# Replacements in a minibinder against a Clostridium HIT family protein

The target is a HIT family protein from an unclassified Clostridium, possibly a single domain of it: MDKNCMYCDKGEELRQIMLPVCEIEGFPLYLMKNQTYYGRVVLACDEHIGKIAEMEEKKCSDFFHAVQKTAALMTEVFRPGQVNIGMYADKMSHLHCHITPKYPDGPDWGGIFQMNPQPPVILTDDEYENMIHKIRDAAGIYENAFKSRGDAVC

The starting design is a minibinder of 63 residues: MNKLDVQAPIRVYLKRAPKQLLRMLREGAKEAGPEMRRLIERVIAATEEYMEDPSVDVRAAAQ

Computed backbone of the complex, before any changes:
């Protein structure tokens, strides 16, 4: 736990940039407020781990499994042409993964997605809430089909 | 599918990538009920007009 890390703190700094959606395999999922790439989310590690090379093997495997599940979820919900995946820890060392839908006639197809594209595409509160609802519904329906009913999610 | 599923892509794509907006709208129309399909078809037509005349108010078609 690091009080200066926005992913650990989950406070105002985090909320200025992204919105909480749900958890995927126990890892918090956030919707980026800047929706230049429609459907862009971030999957964060549930612990403050600053370097991927220092992750315990099982935790690393679990995190990347959750990345794959998130990419599948984004594909189902947003039907992109591809999903780009990037992990950058230069300034925010809490392990997190950008999961960025890309569209054949949309921005930066065939190239790398920009970390902070300008000008930002900011949606209305209702538009964000609708996107979050769709992601949560797809995640709940998909997860419940594979994990049994609520008491036994396991 | 609801109106917000149409309005957000207009905000994201109309100016920057109207062809991507059309692709998303056409896919959405395949899954939509009759009322939403009529709305989506109005927005498609408005988007095509916008590509010839940027003064066209595409967001109004999504009301």
């Amino acid at each position: 736990m690091d009080k200066n890390c926005m992913y650990c703190d989950k406070g105002e700094e985090l909320r200025q940039i992204m919105l909480p959606v749900c958890e995927i395999e126990g890892f918090p999922l956030y919707l980026m407020k800047n929706q230049t790439y429609y459907g862009r989310v971030v999957l964060a590690c549930d612990e403050h781990i600053g370097k991927i090379a220092e992750m315990e093997e099982k935790k690393c495997s679990d995190f990347f499994h959750a990345v794959q599940k998130t990419a599948a979820l984004m594909t189902e919900v947003f039907r992109p042409g591809q999903v780009n995946i990037g992990m950058y820890a230069d300034k925010m060392s809490h392990l997190h993964c950008h999961i960025t839908p890309k569209y054949p006639d949309g921005p930066d197809w065939g190239g790398i997605f920009q970390m902070n594209p300008q000008p930002p595409v900011i949606l209305t509160d209702d538009e964000y809430e609708n996107m979050i609802h769709k992601i949560r519904d797809a995640a709940g329906i998909y997860e419940n089909a594979f994990k049994s009913r609520g008491d036994a999610v396991c | 599918m609801n109106k917000l599923d149409v309005q957000a892509p207009i905000r994201v794509y109309l100016k920057r990538a109207p062809k991507q907006l059309l692709r998303m709208l056409r896919e959405g129309a395949k899954e939509a009920g009759p009322e939403m399909r009529r709305l989506i078809e109005r927005v498609i037509a408005a988007t095509e007009e916008y590509m010839e005349d940027p003064s066209v108010d595409v967001r109004a078609a999504a009301q």

The site combines target loops, which present Tyr38, Tyr103, Asp105, Val121 and Leu123, with a helix carrying Glu127, Asn130 and Lys134. The binder's first helix runs from that target helix across Tyr38, and its second helix meets the loop around Asp105. All structures and effects on binding described here come from computation, not experiment.

Each mutant is built from, and compared with, the working design, meaning the best one so far.

## R11H and K19H

What happens when histidine replaces both Arg11 in the binder's first helix and Lys19 in its second?

The predicted loss is large, and the mutant cannot be placed reliably on the target. Arg11 normally lies against target Leu123 and forms a salt bridge with Glu127, while Lys19 touches target Asp105. Histidine is shorter and mostly uncharged, so it probably serves these acidic partners poorly, though the two effects cannot be separated.

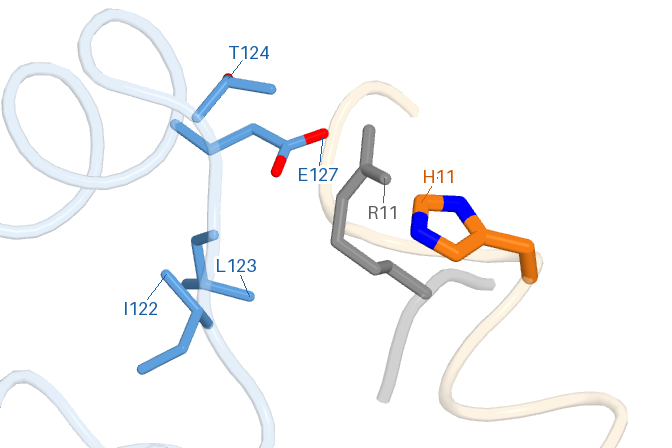
R11H, laid onto the earlier design's pose near Leu123 and Glu127, with the old side chain gray, the new one orange and target residues blue. Only one of the repeated predictions is pictured each time, with dashes for its possible hydrogen bonds; some don't hold up in repeat predictions, and the text doesn't count them.

## R16D and E27D

How does the binder fare with aspartate at positions 16 and 27?

The modelled interface deteriorates sharply, leaving no dependable pose. Arg16, in the first helix, donates hydrogen bonds to target Thr36 and the backbone of Pro119, a job that a short carboxylate cannot take over. Glu27, in the second helix, has no lasting target contact. R16D is thus the likelier cause, although aspartate could also weaken either helix.

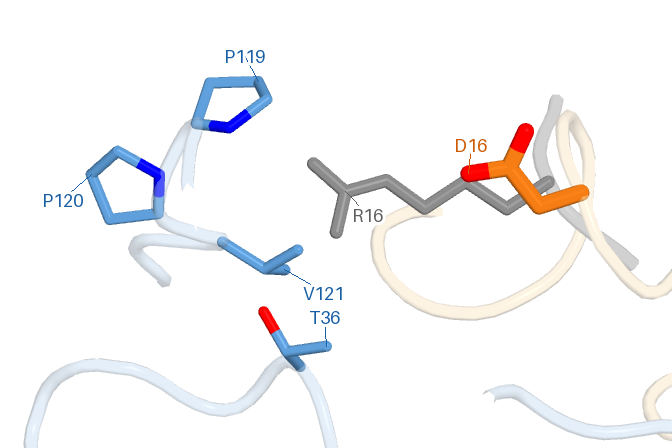
R16D with target Thr36, Pro119 and Val121.

## Q7K and V12I

What follows from lysine at position 7 and isoleucine at position 12 of the first helix?

Predicted binding is essentially unchanged, and the working design stays. Lys7 only grazes target Glu127, as Gln7 does. Ile12 keeps valine's contacts with target Tyr38 and Val121 and also reaches Leu123. However, binder Ala8 loses touch with Tyr38, and Arg16 loses its hydrogen bond to the Pro119 backbone, which may cancel any benefit.

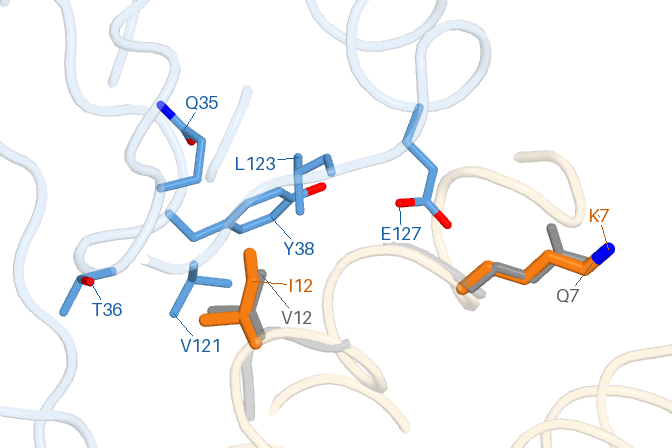
V12I and Q7K with target Tyr38, Val121, Leu123 and Glu127.

## Q7K and Y13F

What if Q7K comes with the removal of the hydroxyl from binder Tyr13?

The modelled interface improves, and both replacements enter the working design. Phe13 still rests against target Tyr38 and Tyr103, though it gives up tyrosine's contact with Pro107. Lys7 remains marginal to Glu127. The hydroxyl has no evident hydrogen-bond partner on the target, so a plain ring may be easier to bury here. That is an inference, since Y13F is not tested alone.

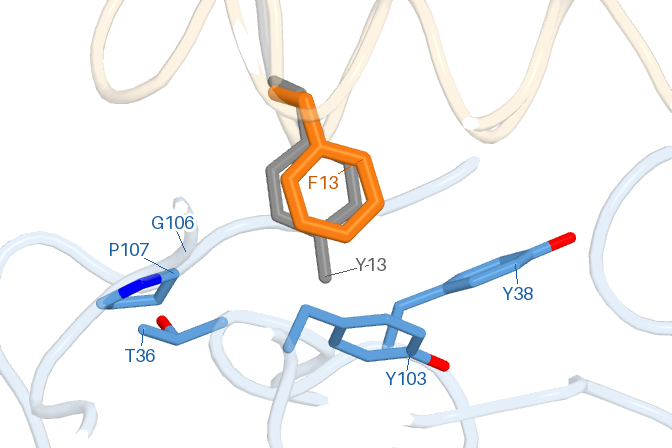
Y13F with target Tyr38, Tyr103 and Pro107.

## Q20R and M24S

What do arginine at position 20 and serine at position 24 do in the second helix?

This mutant is predicted to bind far more weakly, and its position on the target is uncertain. Gln20 fits against target Tyr103, Asp105 and Gly106 and hydrogen-bonds to the Asp105 backbone, while Met24 leans on target Tyr38. Arginine alters the reach of the hydrogen-bonding group, and serine removes a nonpolar side chain. Either could be responsible.

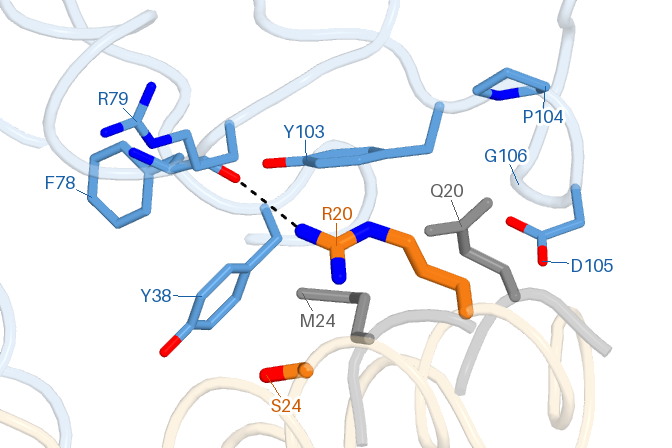
Q20R and M24S with target Tyr38, Tyr103 and Asp105.

## K19P

What is the effect of proline in place of binder Lys19?

It is predicted to destabilize the complex severely, and no trustworthy pose emerges. Lys19 sits early in the second helix, touching target Asp105. Proline removes the positive charge and restricts the backbone immediately before Gln20, so it may disturb the whole approach to this target loop.

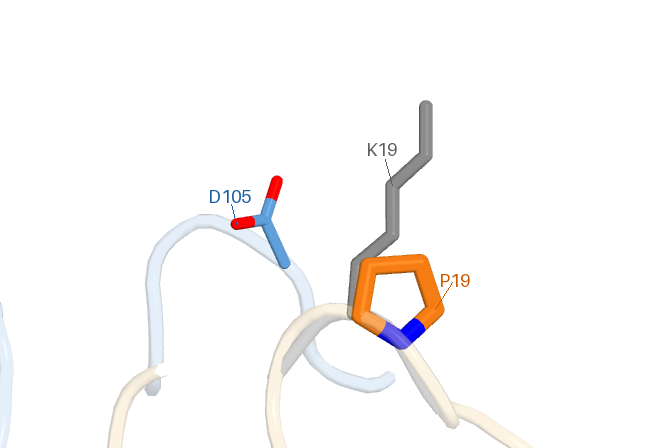
K19P, laid onto the earlier design's pose, beside target Asp105.

## P9Y and V12H

How does the first helix respond to aromatic rings at positions 9 and 12?

A large predicted loss follows, with no convincing placement of the binder. Pro9 and Val12 both contact target Tyr38, and Val12 also meets Val121. Histidine brings a polar ring into that nonpolar patch, and tyrosine adds considerable bulk nearby. Crowding or buried polarity could explain the result.

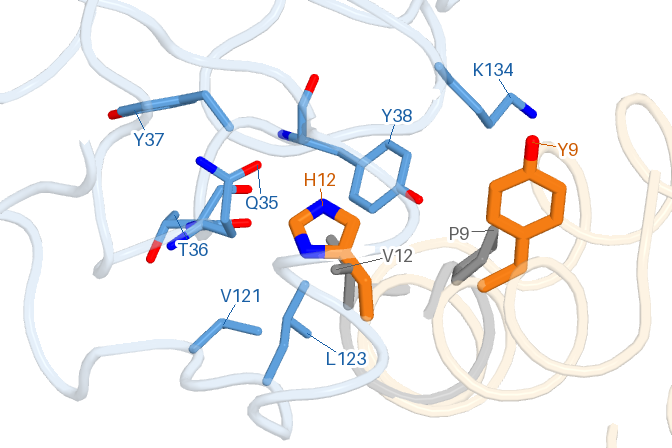
V12H and P9Y with target Tyr38, Val121 and Leu123.

## Q20R

What does arginine at binder position 20 do by itself?

The modelled interface deteriorates. Arg20 still touches target Tyr103 and Asp105, but the hydrogen bond to the Asp105 backbone and the Gly106 contact disappear. Binder Lys19 also leaves Asp105. Glutamine's fit apparently matters more than a positive charge near this aspartate. The loss is milder than in the mutant that also has M24S, suggesting that Met24 contributes too.

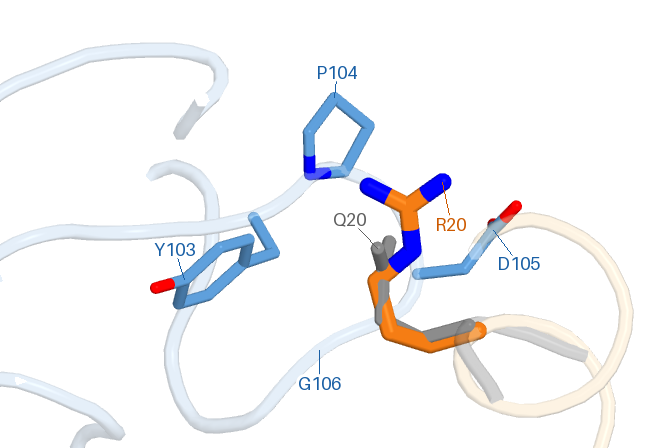
Q20R with target Tyr103, Asp105 and Gly106.

## A17G

What happens when Ala17, in the loop between the first two binder helices, becomes glycine?

The mutant is predicted to bind much more weakly and has no reliable pose. Ala17 only brushes target Asp105 and Gly106, so direct contacts do not explain a loss of this size. Glycine's flexibility may loosen the turn that positions the helices.

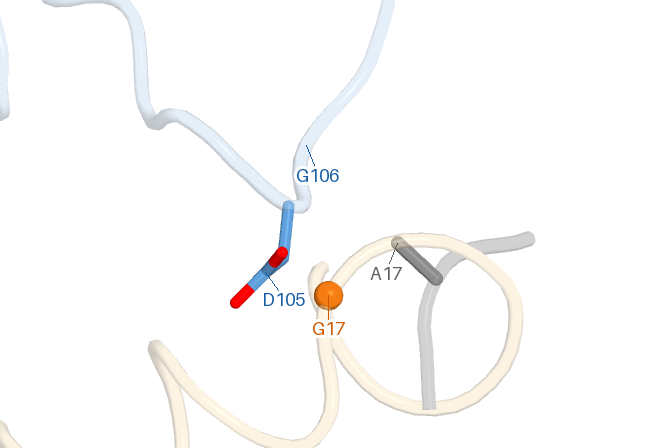
A17G with target Asp105 and Gly106.

## D5E and Q20A

What comes of lengthening Asp5 in the first helix while shortening Gln20 in the second?

The predicted loss is severe, and the binding arrangement becomes uncertain. Asp5 hydrogen-bonds to target Asn130 and forms a salt bridge with Lys134. Glutamate keeps the charge but may overshoot those partners. Ala20 has no side-chain donor for the target Asp105 backbone. Both ends of the interface change, so neither replacement can take the blame alone.

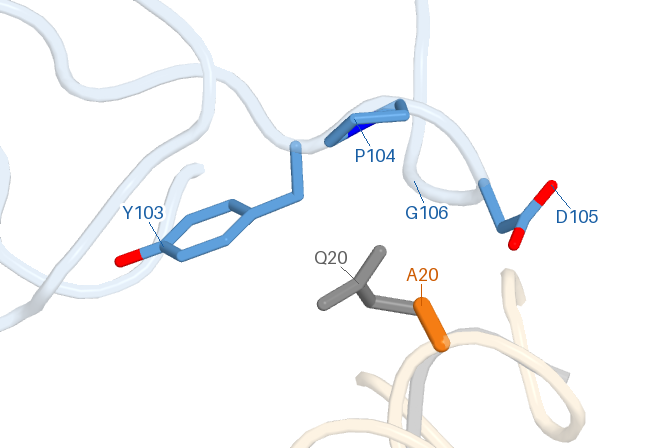
Q20A, laid onto the earlier design's pose, with target Tyr103, Asp105 and Gly106.

## V12I and Q20R

How do isoleucine at binder position 12 and arginine at position 20 behave together?

They are predicted to destabilize the complex greatly, leaving its geometry in doubt. The replacements remove Val12, which meets target Tyr38 and Val121, and Gln20, which bonds to the Asp105 backbone. V12I was tolerated earlier alongside Q7K, and Q20R alone costs less than this. Extra bulk at position 12 may be harder to accommodate once the glutamine is gone.

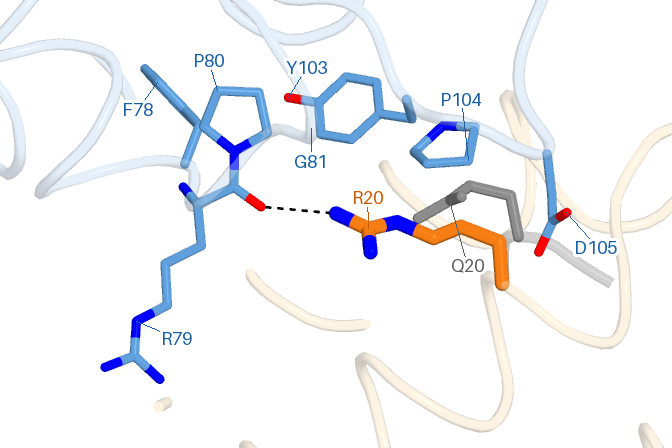
Q20R with target Arg79, Tyr103 and Asp105.

## L4V and A8I

What is the effect of valine at position 4 and isoleucine at position 8 of the first helix?

The modelled interface deteriorates badly, and the binder finds no dependable position. Leu4 lies against target Asp126 and Asn130, and little Ala8 fits against Tyr38 and Glu127. Valine may fall short where isoleucine crowds. Both also branch next to the backbone, which tends to disfavor a helix.

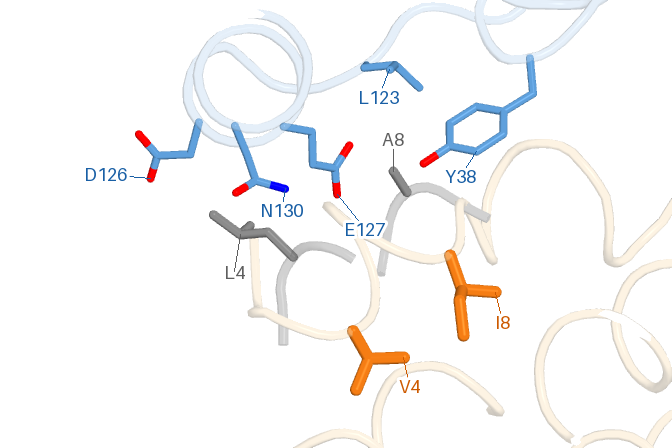
L4V and A8I, laid onto the earlier design's pose, with target Tyr38, Asp126, Glu127 and Asn130.

## P9L

What happens when leucine replaces Pro9 within the binder's first helix?

The mutant is predicted to bind more tightly and becomes the working design. Leu9 contacts target Tyr38, just as proline does, so no new partner accounts for the gain. Leucine restores a backbone hydrogen-bond donor to the helix and may cover the ring better. Tyrosine here accompanied a large predicted loss, but V12H was present too.

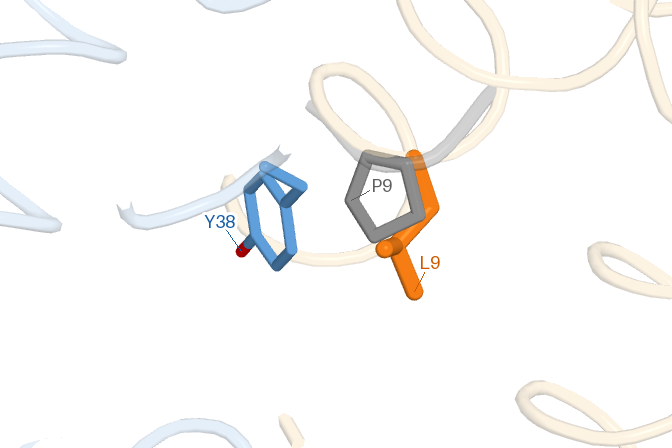
P9L beside target Tyr38.

## R11A and Q20E

How does the binder fare with alanine at position 11 and glutamate at position 20?

The result is a predicted loss. Ala11 cannot form arginine's salt bridge with target Glu127 and only skims Val121 and Leu123. Glu20 stays against target Tyr103 and Asp105 but loses the backbone hydrogen bond and the Gly106 contact, and its charge probably repels Asp105. Binder Val12 also parts from Val121, and Lys19 from Asp105.

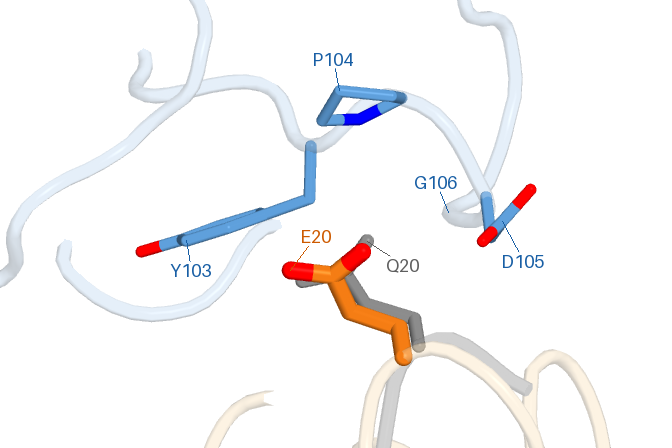
Q20E with target Tyr103, Asp105 and Gly106.

## M36E and R59M

What follows from glutamate at position 36 in the third helix and methionine at position 59 in the fourth?

There is a predicted gain, and both replacements are carried forward. Position 36 has no persistent target contact before or after. Met59 gives up arginine's salt bridge with target Glu127, while binder Arg11 now rests against Glu127 as well as pairing with its charge. Perhaps Arg11 settles better without a competing arginine, but the contacts do not fully explain the gain.

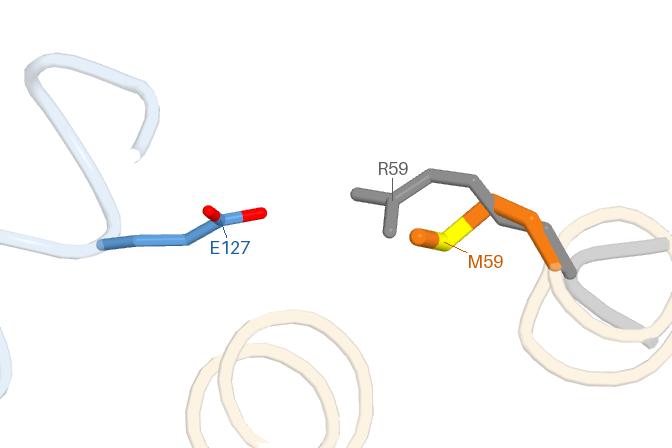
R59M with target Glu127.

## R16Y and K19H

What do tyrosine at binder position 16 and histidine at position 19 change?

This mutant is predicted to bind more weakly. In the current working design, Arg16 only grazes target Thr36 and Pro107, and Tyr16 makes no lasting contact at all. His19, like Lys19, just brushes target Asp105. Binder Ala8 loses its contact with Glu127. These changes are small, so the removal of positive charge near an acidic surface may also matter.

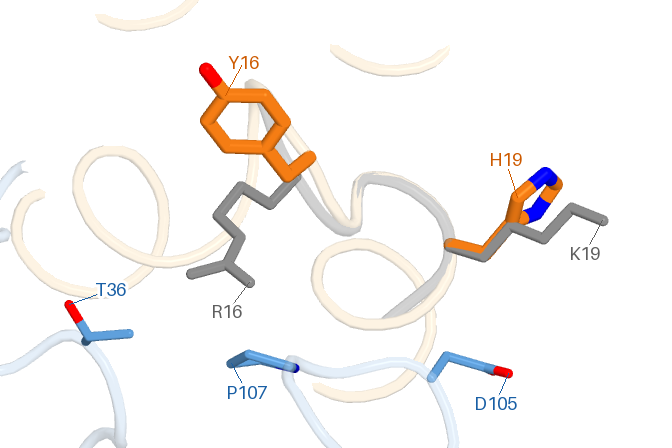
R16Y and K19H with target Thr36, Asp105 and Pro107.

## R11D and Q20E

What happens with acidic side chains at both binder positions 11 and 20?

The modelled interface deteriorates sharply. Asp11 still touches target Leu123, but a like charge near Glu127 takes the place of the salt bridge. Glu20 similarly confronts target Asp105 and loses the backbone hydrogen bond. Binder Arg23 loses its salt bridge to Asp105, and Val12 its contact with Val121. The loss is larger than for R11A with Q20E, consistent with added repulsion, although the working designs differ.

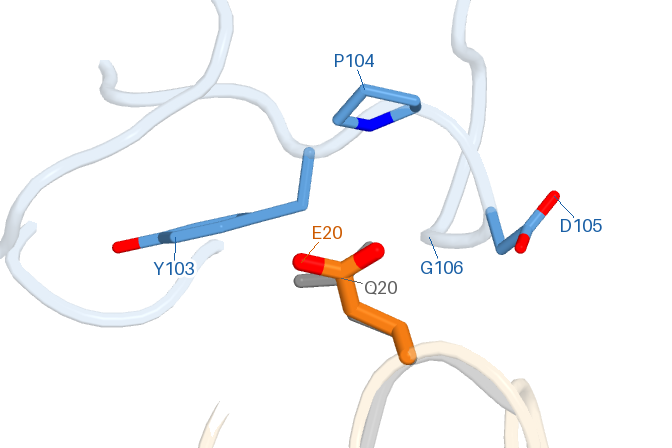
Q20E with target Tyr103 and Asp105.

## E36M and E41R

What if the third helix regains methionine at position 36 and takes arginine at position 41?

Predicted binding stays about level, and the working design is kept. Neither position contacts the target consistently, before or after. Undoing M36E at little cost hints that R59M supplied the earlier gain, although E41R could mask an effect.

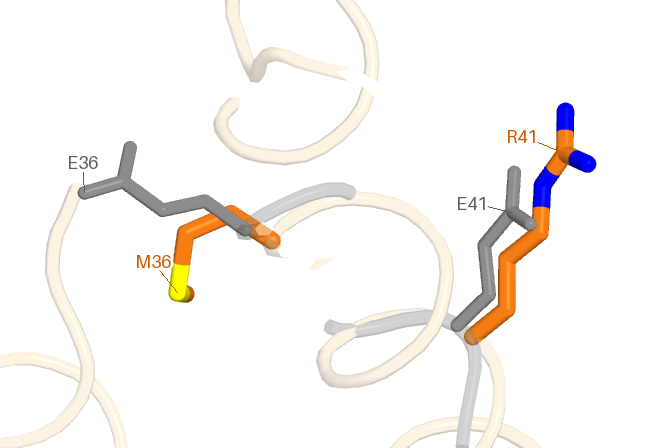
E36M and E41R, with no target residue near enough to be drawn.

## The final design

The best design overall carries Q7K, P9L, Y13F, M36E and R59M: MNKLDVKALIRVFLKRAPKQLLRMLREGAKEAGPEERRLIERVIAATEEYMEDPSVDVMAAAQ

It is predicted to bind far more tightly than the starting design, and its interface is modelled with confidence.

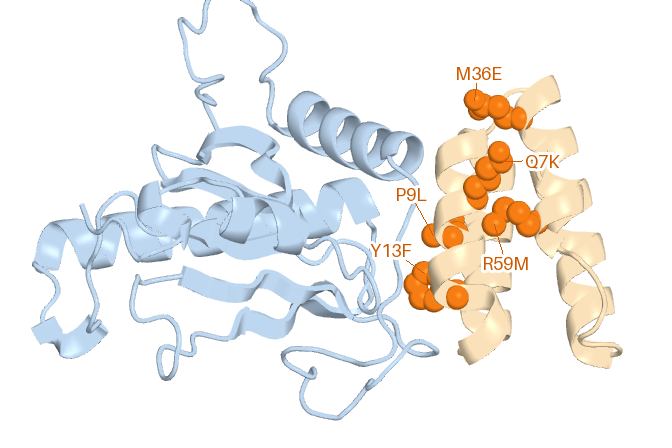
The whole final complex, with the target pale blue, the binder pale orange and side chains that differ from the start as orange spheres.

## What this target wants from a binder

The predictions favor nonpolar side chains around target Tyr38, Tyr103 and Val121: leucine at binder position 9, valine at 12, phenylalanine at 13 and methionine at 24. Of these, only the leucine's benefit is shown by a single replacement.

Around that patch, they favor well-matched polar partners. Binder Arg11 pairs with target Glu127, and Gln20 supplies a neutral hydrogen-bond donor to the Asp105 backbone. Binder Asn2, Leu4, Asp5 and Ala8 lie along the target helix, with Asp5 meeting Asn130 and Lys134. Binder Arg23 and Glu31 form salt bridges with target Asp105 and Arg79. The extra salt bridge from binder position 59 appears dispensable.

The predictions argue against acidic residues facing Glu127 or Asp105, arginine at position 20, glycine at 17 and proline at 19. On evidence from paired replacements only, they also favor keeping Arg16 and avoiding bulk at position 8 or a polar ring at position 12.